# Nanobody substitutions against L-rhamnose mutarotase

Target, L-rhamnose mutarotase: MQRYGQIIKIKKEKIEEYKELHTKPYEGVCEMIKECNIQNYSIYLFGEYLFAYFEYIGADFEADMAKMARDESTQKWWKVTDPCQISLGYAGQKWLNMEEVFHLD

Starting nanobody binder, numbered sequentially rather than by an antibody scheme: QVQLVESGGGMVQPGGSLRLSCAASGFEFQYAAMSWVRRAPGKGPEWVSTIQAAGGYTDYADSVKGRFTISRDNAKNTLYLQMNSLKPEDTALYYCAKLNPMRAGDLAYWGQGTQVTVSS

Here is the predicted structure of the unmutated complex.
């Protein structure tokens, strides 16, 4: 199992829209996340930053990410969520991985 | 194996234009988000632009917005960066990068880069 903590900036004017979208994600989006071996996926807001936590329990991350990328429901979802976010990522990654400094089961 | 080969760099006067290309192989290009990143002399990497997969949303660093245009041709597995109104501060080695859907900061998928030099 791999744990991921990630950070991204959100456009100030898009905060309320982003929160509203996540009250009811598009049909099929959450199912695809689960089918890609992702669990305990949470997104937190502080100021103009979003923090995500999730766990990957699959065997082939690249294959699962390719499956997610092909999903039409997920593509439609990203068309509305991507414009809300501002990349902090080195190399153009929207979400930046944070270093895990402590874990307790 | 993911391979990315950048081309189209060169020397140009301020105010000039260049079009960069990135030939991609070893993955399903049509489903991947792609970025341009640049490294100026003595500086670390700087994000330039991202284009999402098919029908995709584009985004730009403030320093290039309105001057640069990212585009893609999924039939040719090629990413482009049209650079207009070039300035000396745009001088850098330009790389393309493949992104994952969860968008983790992973630099394993770079090309060798193509040099852009803007000087009078």
């Amino acid at each position: 199992m791999q744990r991921y903590g990630q950070i991204i900036k959100i456009k100030k004017e898009k905060i309320e829209e982003y929160k509203e979208l996540h009250t009811k994600p598009y049909e099929g989006v959450c199912e695809m996340i689960k089918e890609c071996n992702i669990q305990n996926y949470s997104i937190y807001l502080f100021g103009e930053y979003l923090f995500a936590y999730f766990e990957y329990i699959g065997a082939d991350f690249e294959a699962d990410m390719a499956k997610m990328a092909r999903d039409e429901s997920t593509q439609k979802w990203w068309k509305v969520t991507d414009p809300c976010q501002i990349s902090l990522g080195y190399a153009g990654q929207k979400w930046l991985n944070m270093e895990e400094v402590f874990h307790l089961d | 194996q993911v391979q990315l080969v950048e081309s189209g760099g060169g020397m140009v006067q301020p105010g000039g234009s260049l079009r960069l290309s990135c030939a991609a192989s070893g993955f399903e290009f049509q489903y991947a988000a792609m970025s341009w990143v640049r490294r100026a002399p003595g500086k670390g990497p700087e994000w330039v632009s991202t284009i999402q997969a098919a029908g995709g949303y584009t985004d730009y660093a403030d320093s290039v917005k309105g001057r640069f245009t990212i585009s893609r041709d999924n039939a040719k597995n090629t990413l482009y960066l049209q650079m207009n109104s070039l300035k000396p501060e745009d001088t850098a080695l330009y790389y393309c990068a493949k992104l994952n859907p969860m968008r983790a900061g992973d630099l394993a998928y770079w090309g060798q880069g193509t040099q852009v030099t803007v000087s009078s």

All structures and changes in binding described here are computed predictions, not measurements.

## G105R

The G105R candidate ranks lower than the starting design, which remains the reference. Binder Gly105, in CDR3, only grazes target Gln93 and Trp95. The arginine variant cannot be placed reliably on the target, so its contacts offer no explanation.

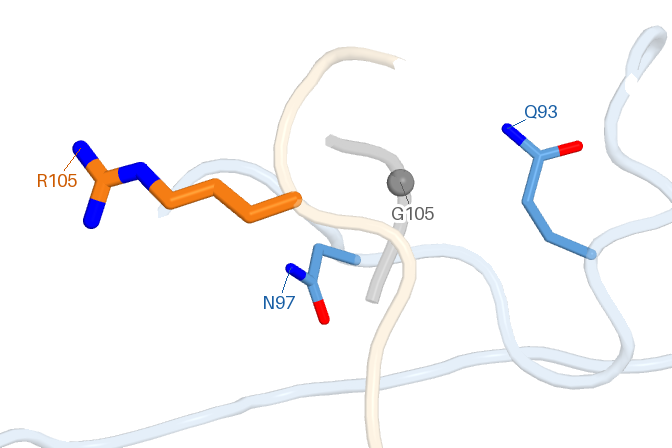
G105R near target Gln93 and Asn97, with the old residue in gray, the new side chain in orange and target residues in blue. Here and below, any dashes link polar atoms that lie close in one sampled model; a bond that most other predictions lack is treated as absent in the text.

## L99N

L99N is predicted to diminish binding sharply. Binder Leu99, in CDR3, rests against target Gly92 and Gln93, whereas the asparagine variant has no dependable pose. A shorter, polar side chain probably cannot reproduce that packing.

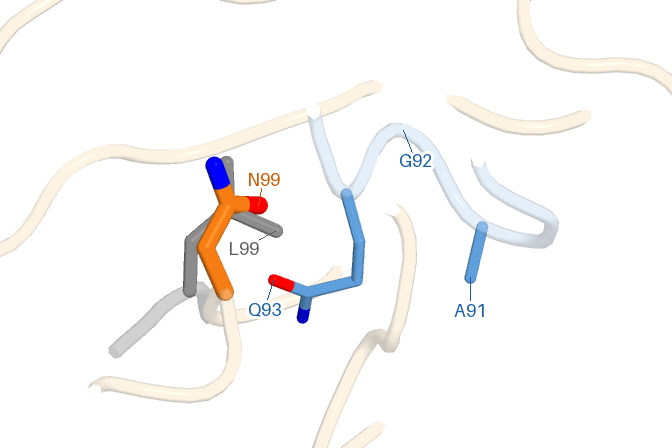
L99N overlaid on the reference pose, with target Ala91, Gly92 and Gln93.

## A97F

A97F is predicted to be neutral and is not retained. Binder Ala97 scarcely reaches target Ala91, while phenylalanine packs against it, and the binder framework gains contacts with target Tyr90 and Ala91. Binder Asp106, however, now approaches target Glu62, and repulsion may offset the added packing.

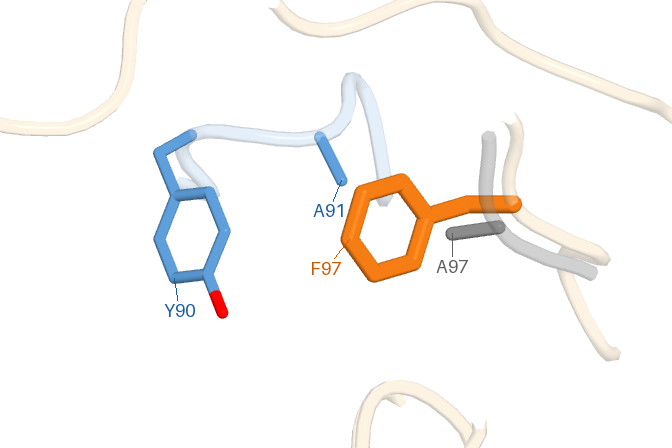
A97F beside target Tyr90 and Ala91.

## G105M

G105M ranks about level with the reference, so glycine stays. The methionine makes only glancing contact with target Gln93. Because this long side chain is tolerated, the earlier penalty for arginine may reflect charge or shape more than length.

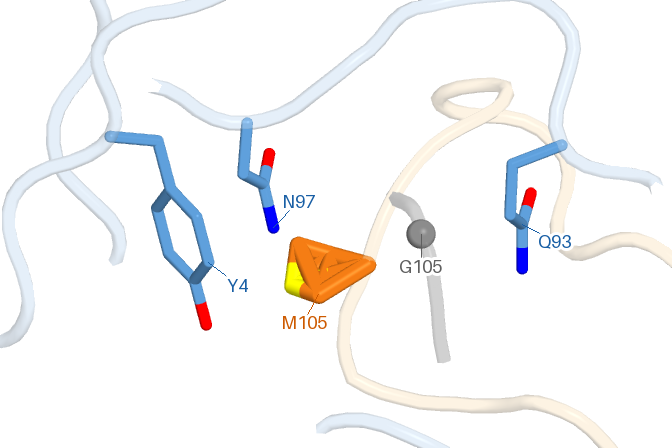
G105M with target Tyr4, Gln93 and Asn97.

## S35I

S35I is predicted to be deleterious. Binder Ser35, in CDR1, hydrogen-bonds to the backbone of target Gly92. Isoleucine has no hydroxyl to make that bond and adds branched bulk; either could matter, but the variant's pose is uncertain.

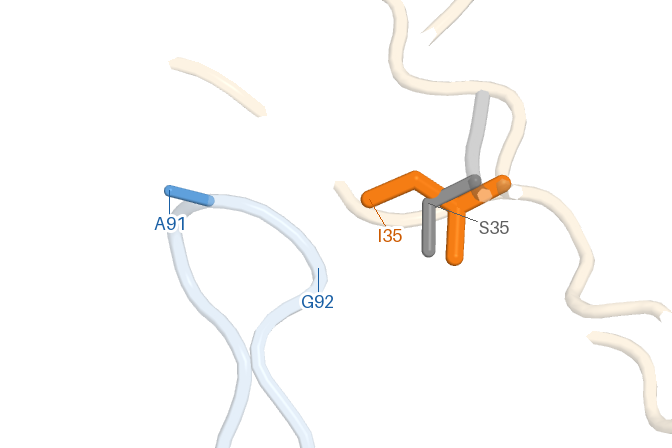
S35I next to target Ala91 and Gly92.

## E28Y

With E28Y, the candidate ranks lower. Binder Glu28, in CDR1, forms a salt bridge with target Arg70. The tyrosine variant yields no trustworthy pose, although loss of the charge pair is a plausible cause.

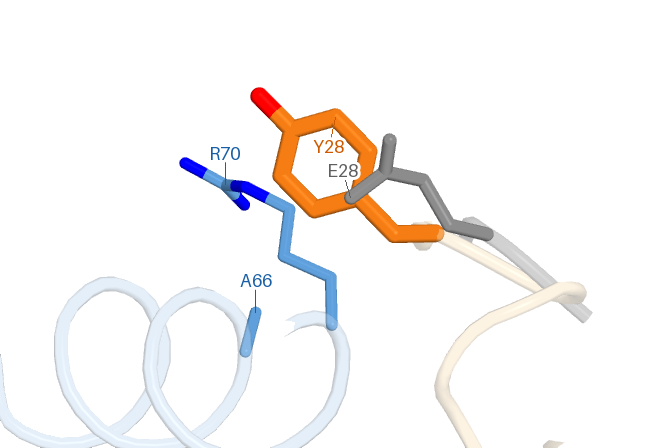
E28Y with target Ala66 and Arg70.

## N100I

N100I is predicted to boost binding greatly, and this candidate becomes the reference. Binder Asn100, in CDR3, hydrogen-bonds to target Glu62. Isoleucine instead lies against Phe61, Glu62 and Met65 on a target helix, and its backbone bonds to target Gln93. This partly hydrophobic surface appears to reward nonpolar packing over a polar bond. Elsewhere, binder Ala54, Arg103 and Ala104 gain contacts with target Gln75, Gln93 and Gln6, respectively.

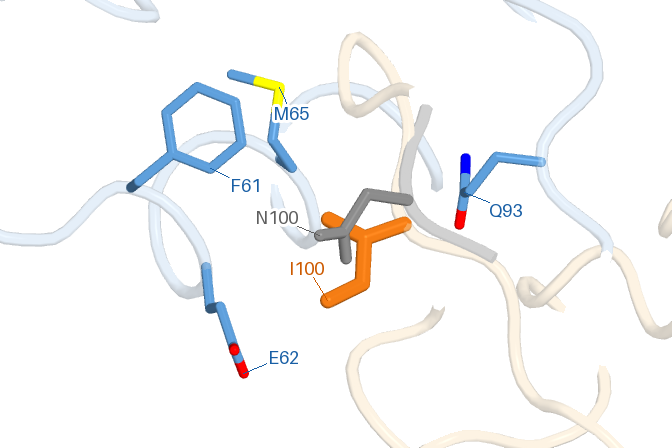
N100I among target Phe61, Glu62, Met65 and Gln93.

## I100Y

I100Y ranks far below the new reference. Tyrosine hydrogen-bonds to target Glu62 and leans against it, but gives up the packing with target Phe61 and Met65 and the backbone bond to Gln93. Binder Gly105 also loses its backbone bond to target Trp95. As with asparagine, bonding to the glutamate seems a poor exchange for a compact hydrophobic fit.

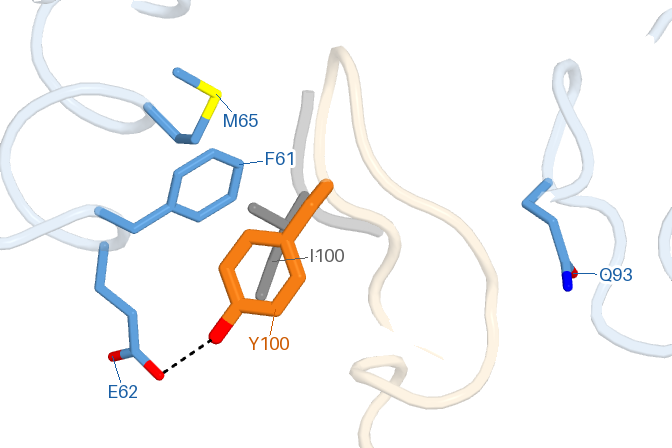
I100Y with target Phe61, Glu62, Met65 and Gln93.

## R103T

R103T is predicted to diminish binding. Binder Arg103, in CDR3, lies against target Phe61, forms a salt bridge with Glu62 and bonds through its backbone to Gln93. Threonine keeps only the Phe61 contact, and neighboring backbone bonds to target Trp95 and Asn97 disappear, suggesting that arginine helps seat the loop.

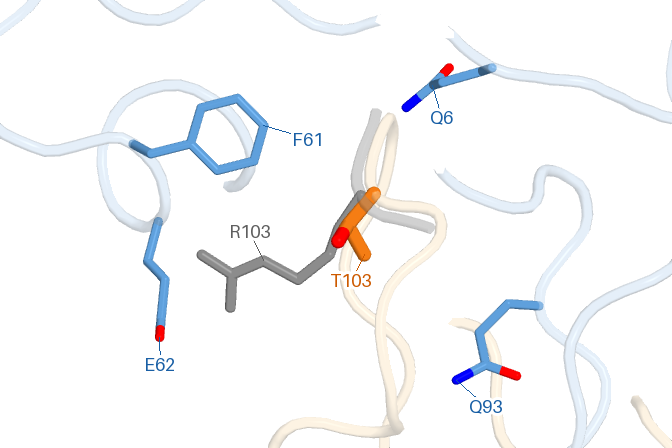
R103T with target Gln6, Phe61, Glu62 and Gln93.

## Q52Y/L107A/A108D

Q52Y/L107A/A108D is predicted to be beneficial, and all three substitutions enter the reference. In CDR2, binder Tyr52 keeps the glutamine's contact with target Asp82 and also reaches Lys94. In CDR3, Ala107 trades the leucine's packing along target Ala91 to Gln93 for a backbone bond with Ala91. Binder Asp108 replaces an alanine with no stable contact and sits near target Glu62, a potentially repulsive pairing. The individual contributions cannot be separated.

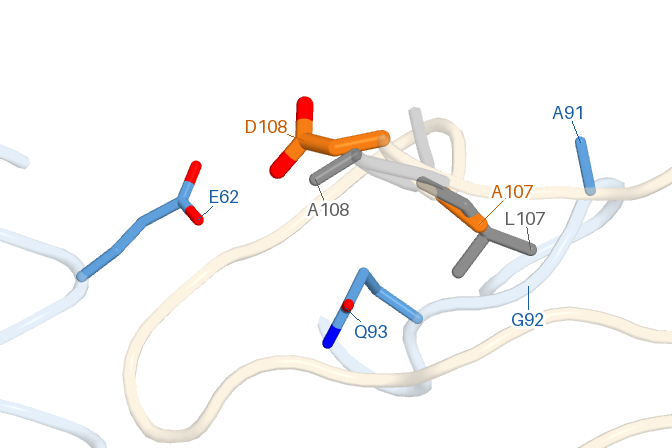
L107A/A108D with target Glu62, Ala91, Gly92 and Gln93.

## A104G

A104G ranks higher and is carried forward. Binder Ala104, in CDR3, contacts target Gln6, Trp95, Leu96 and Asn97, with a backbone bond to the last, whereas glycine only skims this surface. The local contacts therefore do not explain the gain. Glycine may let the binder settle differently, since binder Ser35 gains a bond to the backbone of target Ala91 and framework Trp47 gains packing with target Ala91 and Gly92, though other contacts are lost.

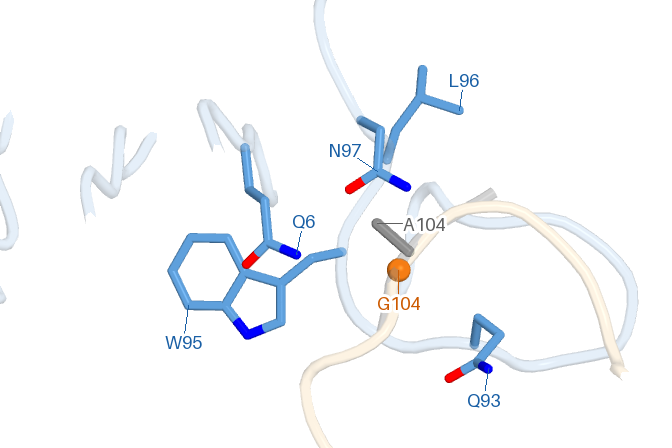
A104G beside target Gln6, Gln93, Trp95, Leu96 and Asn97.

## I100N/R103H/G104H

I100N/R103H/G104H is predicted to be strongly deleterious. Binder Asn100 retains only faint contact with target Glu62. Binder His103 meets target Lys94 instead of Phe61, which is now contacted by binder His104, suggesting a rearranged loop. Losing isoleucine probably contributes, given the N100I result, but its share is not isolated here.

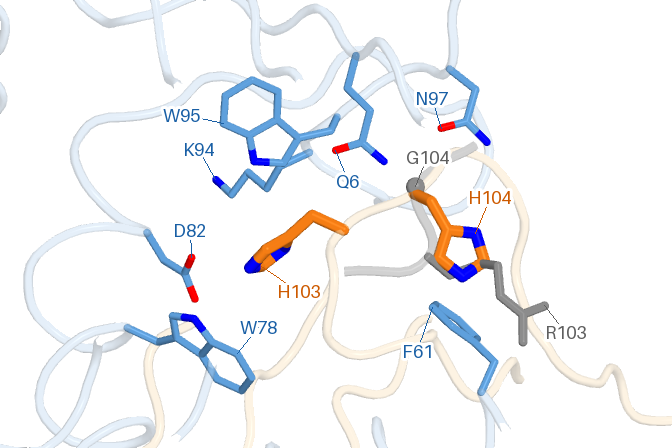
R103H/G104H with the reference binder overlaid on the new pose, near target residues including Phe61, Lys94 and Asn97.

## Y52W/M102L/R103W

The Y52W/M102L/R103W candidate ranks lower. Binder Trp52 stays against target Lys94 but lacks the tyrosine's hydrogen bonds to target Ser87 and the Gly92 backbone. Binder Met102 reaches a hydrophobic cluster of target Ile38, Tyr41, Phe54, Met65 and Met68, of which leucine contacts only the methionines. Binder Trp103 keeps target Phe61 but loses the backbone bond to Asn97. Any of these losses could contribute.

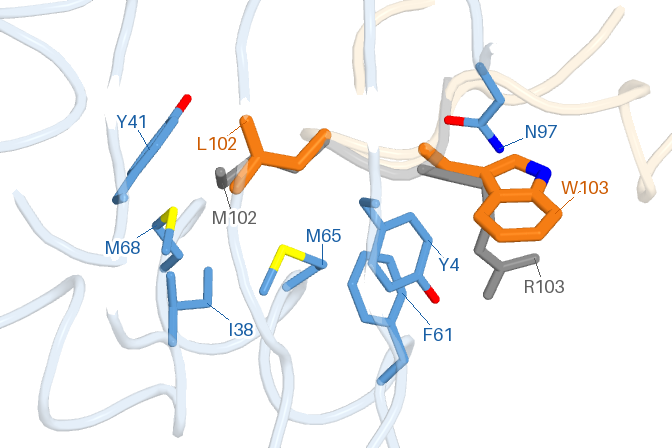
M102L/R103W with target residues including Ile38, Tyr41, Phe61, Met65 and Met68.

## R103G

R103G is predicted to diminish binding. Glycine preserves the backbone bond to target Asn97 but leaves no side chain against target Phe61, and binder Gly105 loses its backbone bonds to target Tyr90 and Trp95. As with threonine, the cost may lie in disturbing the adjoining loop.

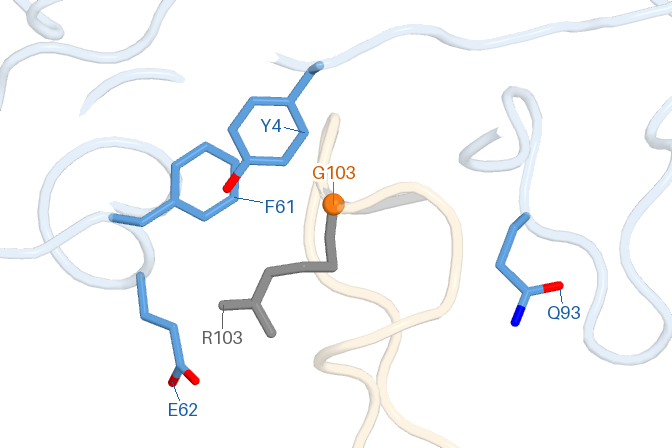
R103G with target Tyr4, Phe61, Glu62 and Gln93.

## T50Q

T50Q ranks below the reference. Binder Thr50, in CDR2, lightly brushes target Ala91 and Gly92, and glutamine is similarly peripheral to Gly92 and Lys94. Despite gains elsewhere, binder Ser35 and Tyr52 lose their bonds to the target backbone, so the longer side chain may unsettle its neighbors.

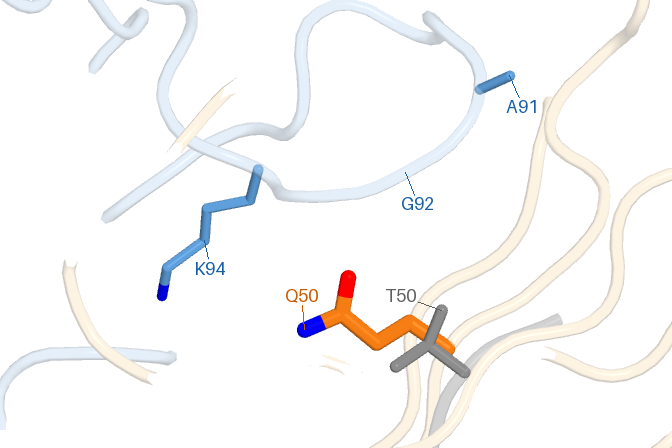
T50Q near target Ala91, Gly92 and Lys94.

## G104T

G104T is predicted to diminish binding severely. Threonine makes closer contacts than glycine, packing against target Gln93 and Trp95 and hydrogen-bonding with Trp95 and Asn97. Yet binder Tyr52, Ile100 and Arg103 lose bonds to target Gly92, Gln93 and Asn97, respectively. Together with A104G, this suggests that a side chain here compromises the wider fit.

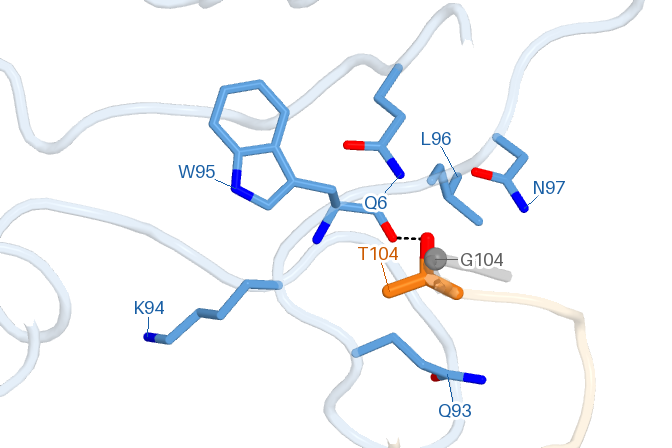
G104T with target Gln6 and Gln93 through Asn97.

## Y31Q/M102V/G104S

Y31Q/M102V/G104S ranks much lower. The pose shifts, and binder position 31, in CDR1, moves from target Ala69, Arg70 and Gln75 to Ala63 and Ala66. Binder Val102 hardly reaches target Met65 and misses the rest of the cluster, while Ser104 remains as loosely engaged as glycine. The salt bridge from binder Glu28 to target Arg70 also breaks. Vacating the cluster may be costly, but no single substitution can be blamed.

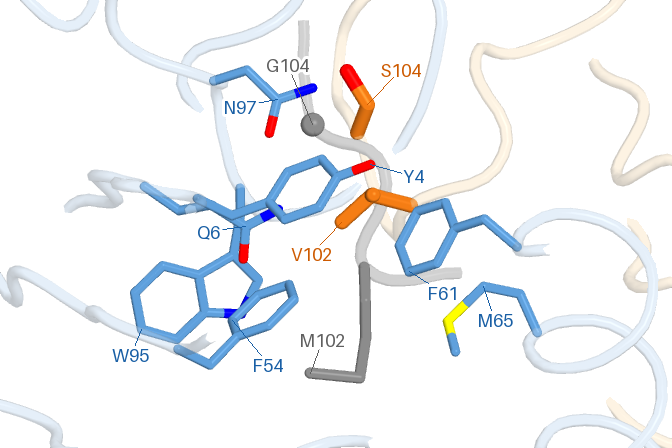
M102V/G104S with target residues including Gln6, Phe54, Met65, Trp95 and Asn97.

## Y31F/S35K/G104N

Y31F/S35K/G104N is predicted to be highly deleterious. Binder Phe31 preserves the tyrosine's contacts, Lys35 still bonds to the backbone of target Ala91, and Asn104 engages target Gln93 and the Trp95 backbone. However, binder Val37 loses target Ala91, and binder Tyr52 and Leu99 lose contacts with target Gly92. Added bulk at 35, 104 or both may displace the binder from this loop.

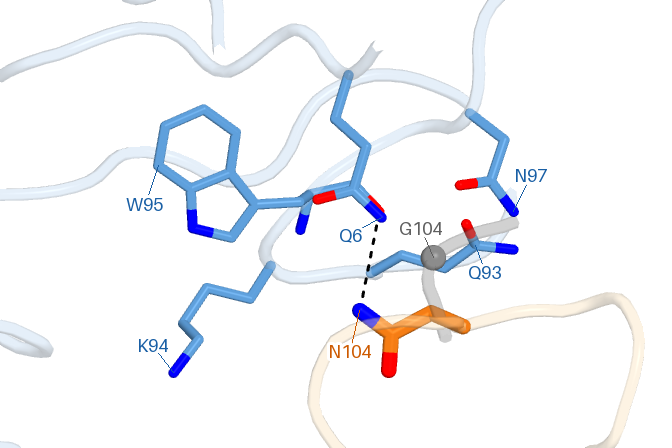
G104N with target Gln6, Gln93, Lys94, Trp95 and Asn97.

## Y57W

Y57W ranks lower and is not retained. Binder Tyr57, in CDR2, covers target Asp82 and Pro83, whereas tryptophan contacts only Pro83. Binder Tyr31 also loses target Gln75, and Ile100 its backbone bond to target Gln93, so the larger ring may fit less well.

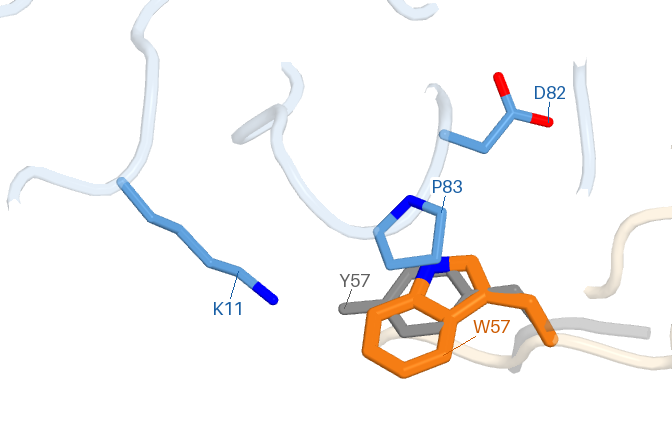
Y57W beside target Lys11, Asp82 and Pro83.

## Q52Y/N100I/A104G/L107A/A108D

The best candidate overall carries Q52Y/N100I/A104G/L107A/A108D. It ranks far higher than the starting design, and its interface is modelled with confidence.

Final sequence: QVQLVESGGGMVQPGGSLRLSCAASGFEFQYAAMSWVRRAPGKGPEWVSTIYAAGGYTDYADSVKGRFTISRDNAKNTLYLQMNSLKPEDTALYYCAKLIPMRGGDADYWGQGTQVTVSS

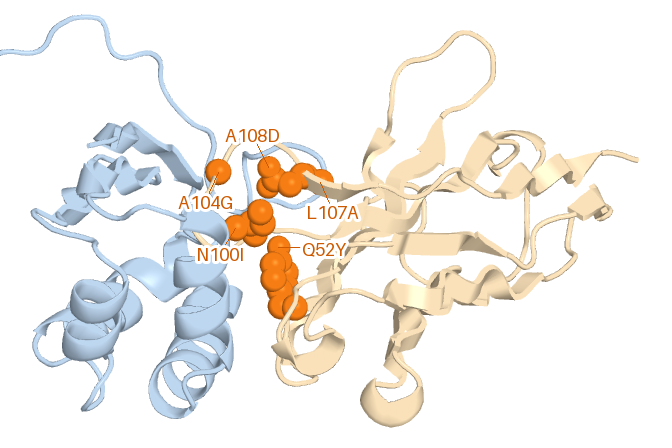
The whole final complex, with the target in pale blue, the binder in pale orange and side chains that differ from the start as orange spheres.

The predictions favor a hydrophobic center in the binder's CDR3. The clearest preferences are for isoleucine at 100, against target Phe61 and Met65, and for leucine at 99, against target Gly92 and Gln93. Binder Met102 reaches more of the target's hydrophobic cluster than leucine or valine, although both are tested only in combinations. Arginine at 103 and glycine at 104 appear to support the loop's backbone bonds to the target stretch from Tyr90 to Asn97.

Around this center, the predictions favor an acidic binder residue at 28 opposite target Arg70, a small hydrogen-bonding residue at 35, and tyrosine at 57 over target Asp82 and Pro83. Binder Tyr31 and Tyr52 add aromatic contacts, though neither is tested alone. Binder Lys98 and Tyr109 engage target Glu62, while framework Val37, Trp47 and Trp110 surround target Ala91.

The predictions disfavor polar replacements at binder positions 99 and 100, a shortened side chain at 103, arginine at 105, and added bulk at 35, 50, 57 and especially 104, where closer local contacts appear to come at the expense of the surrounding interface.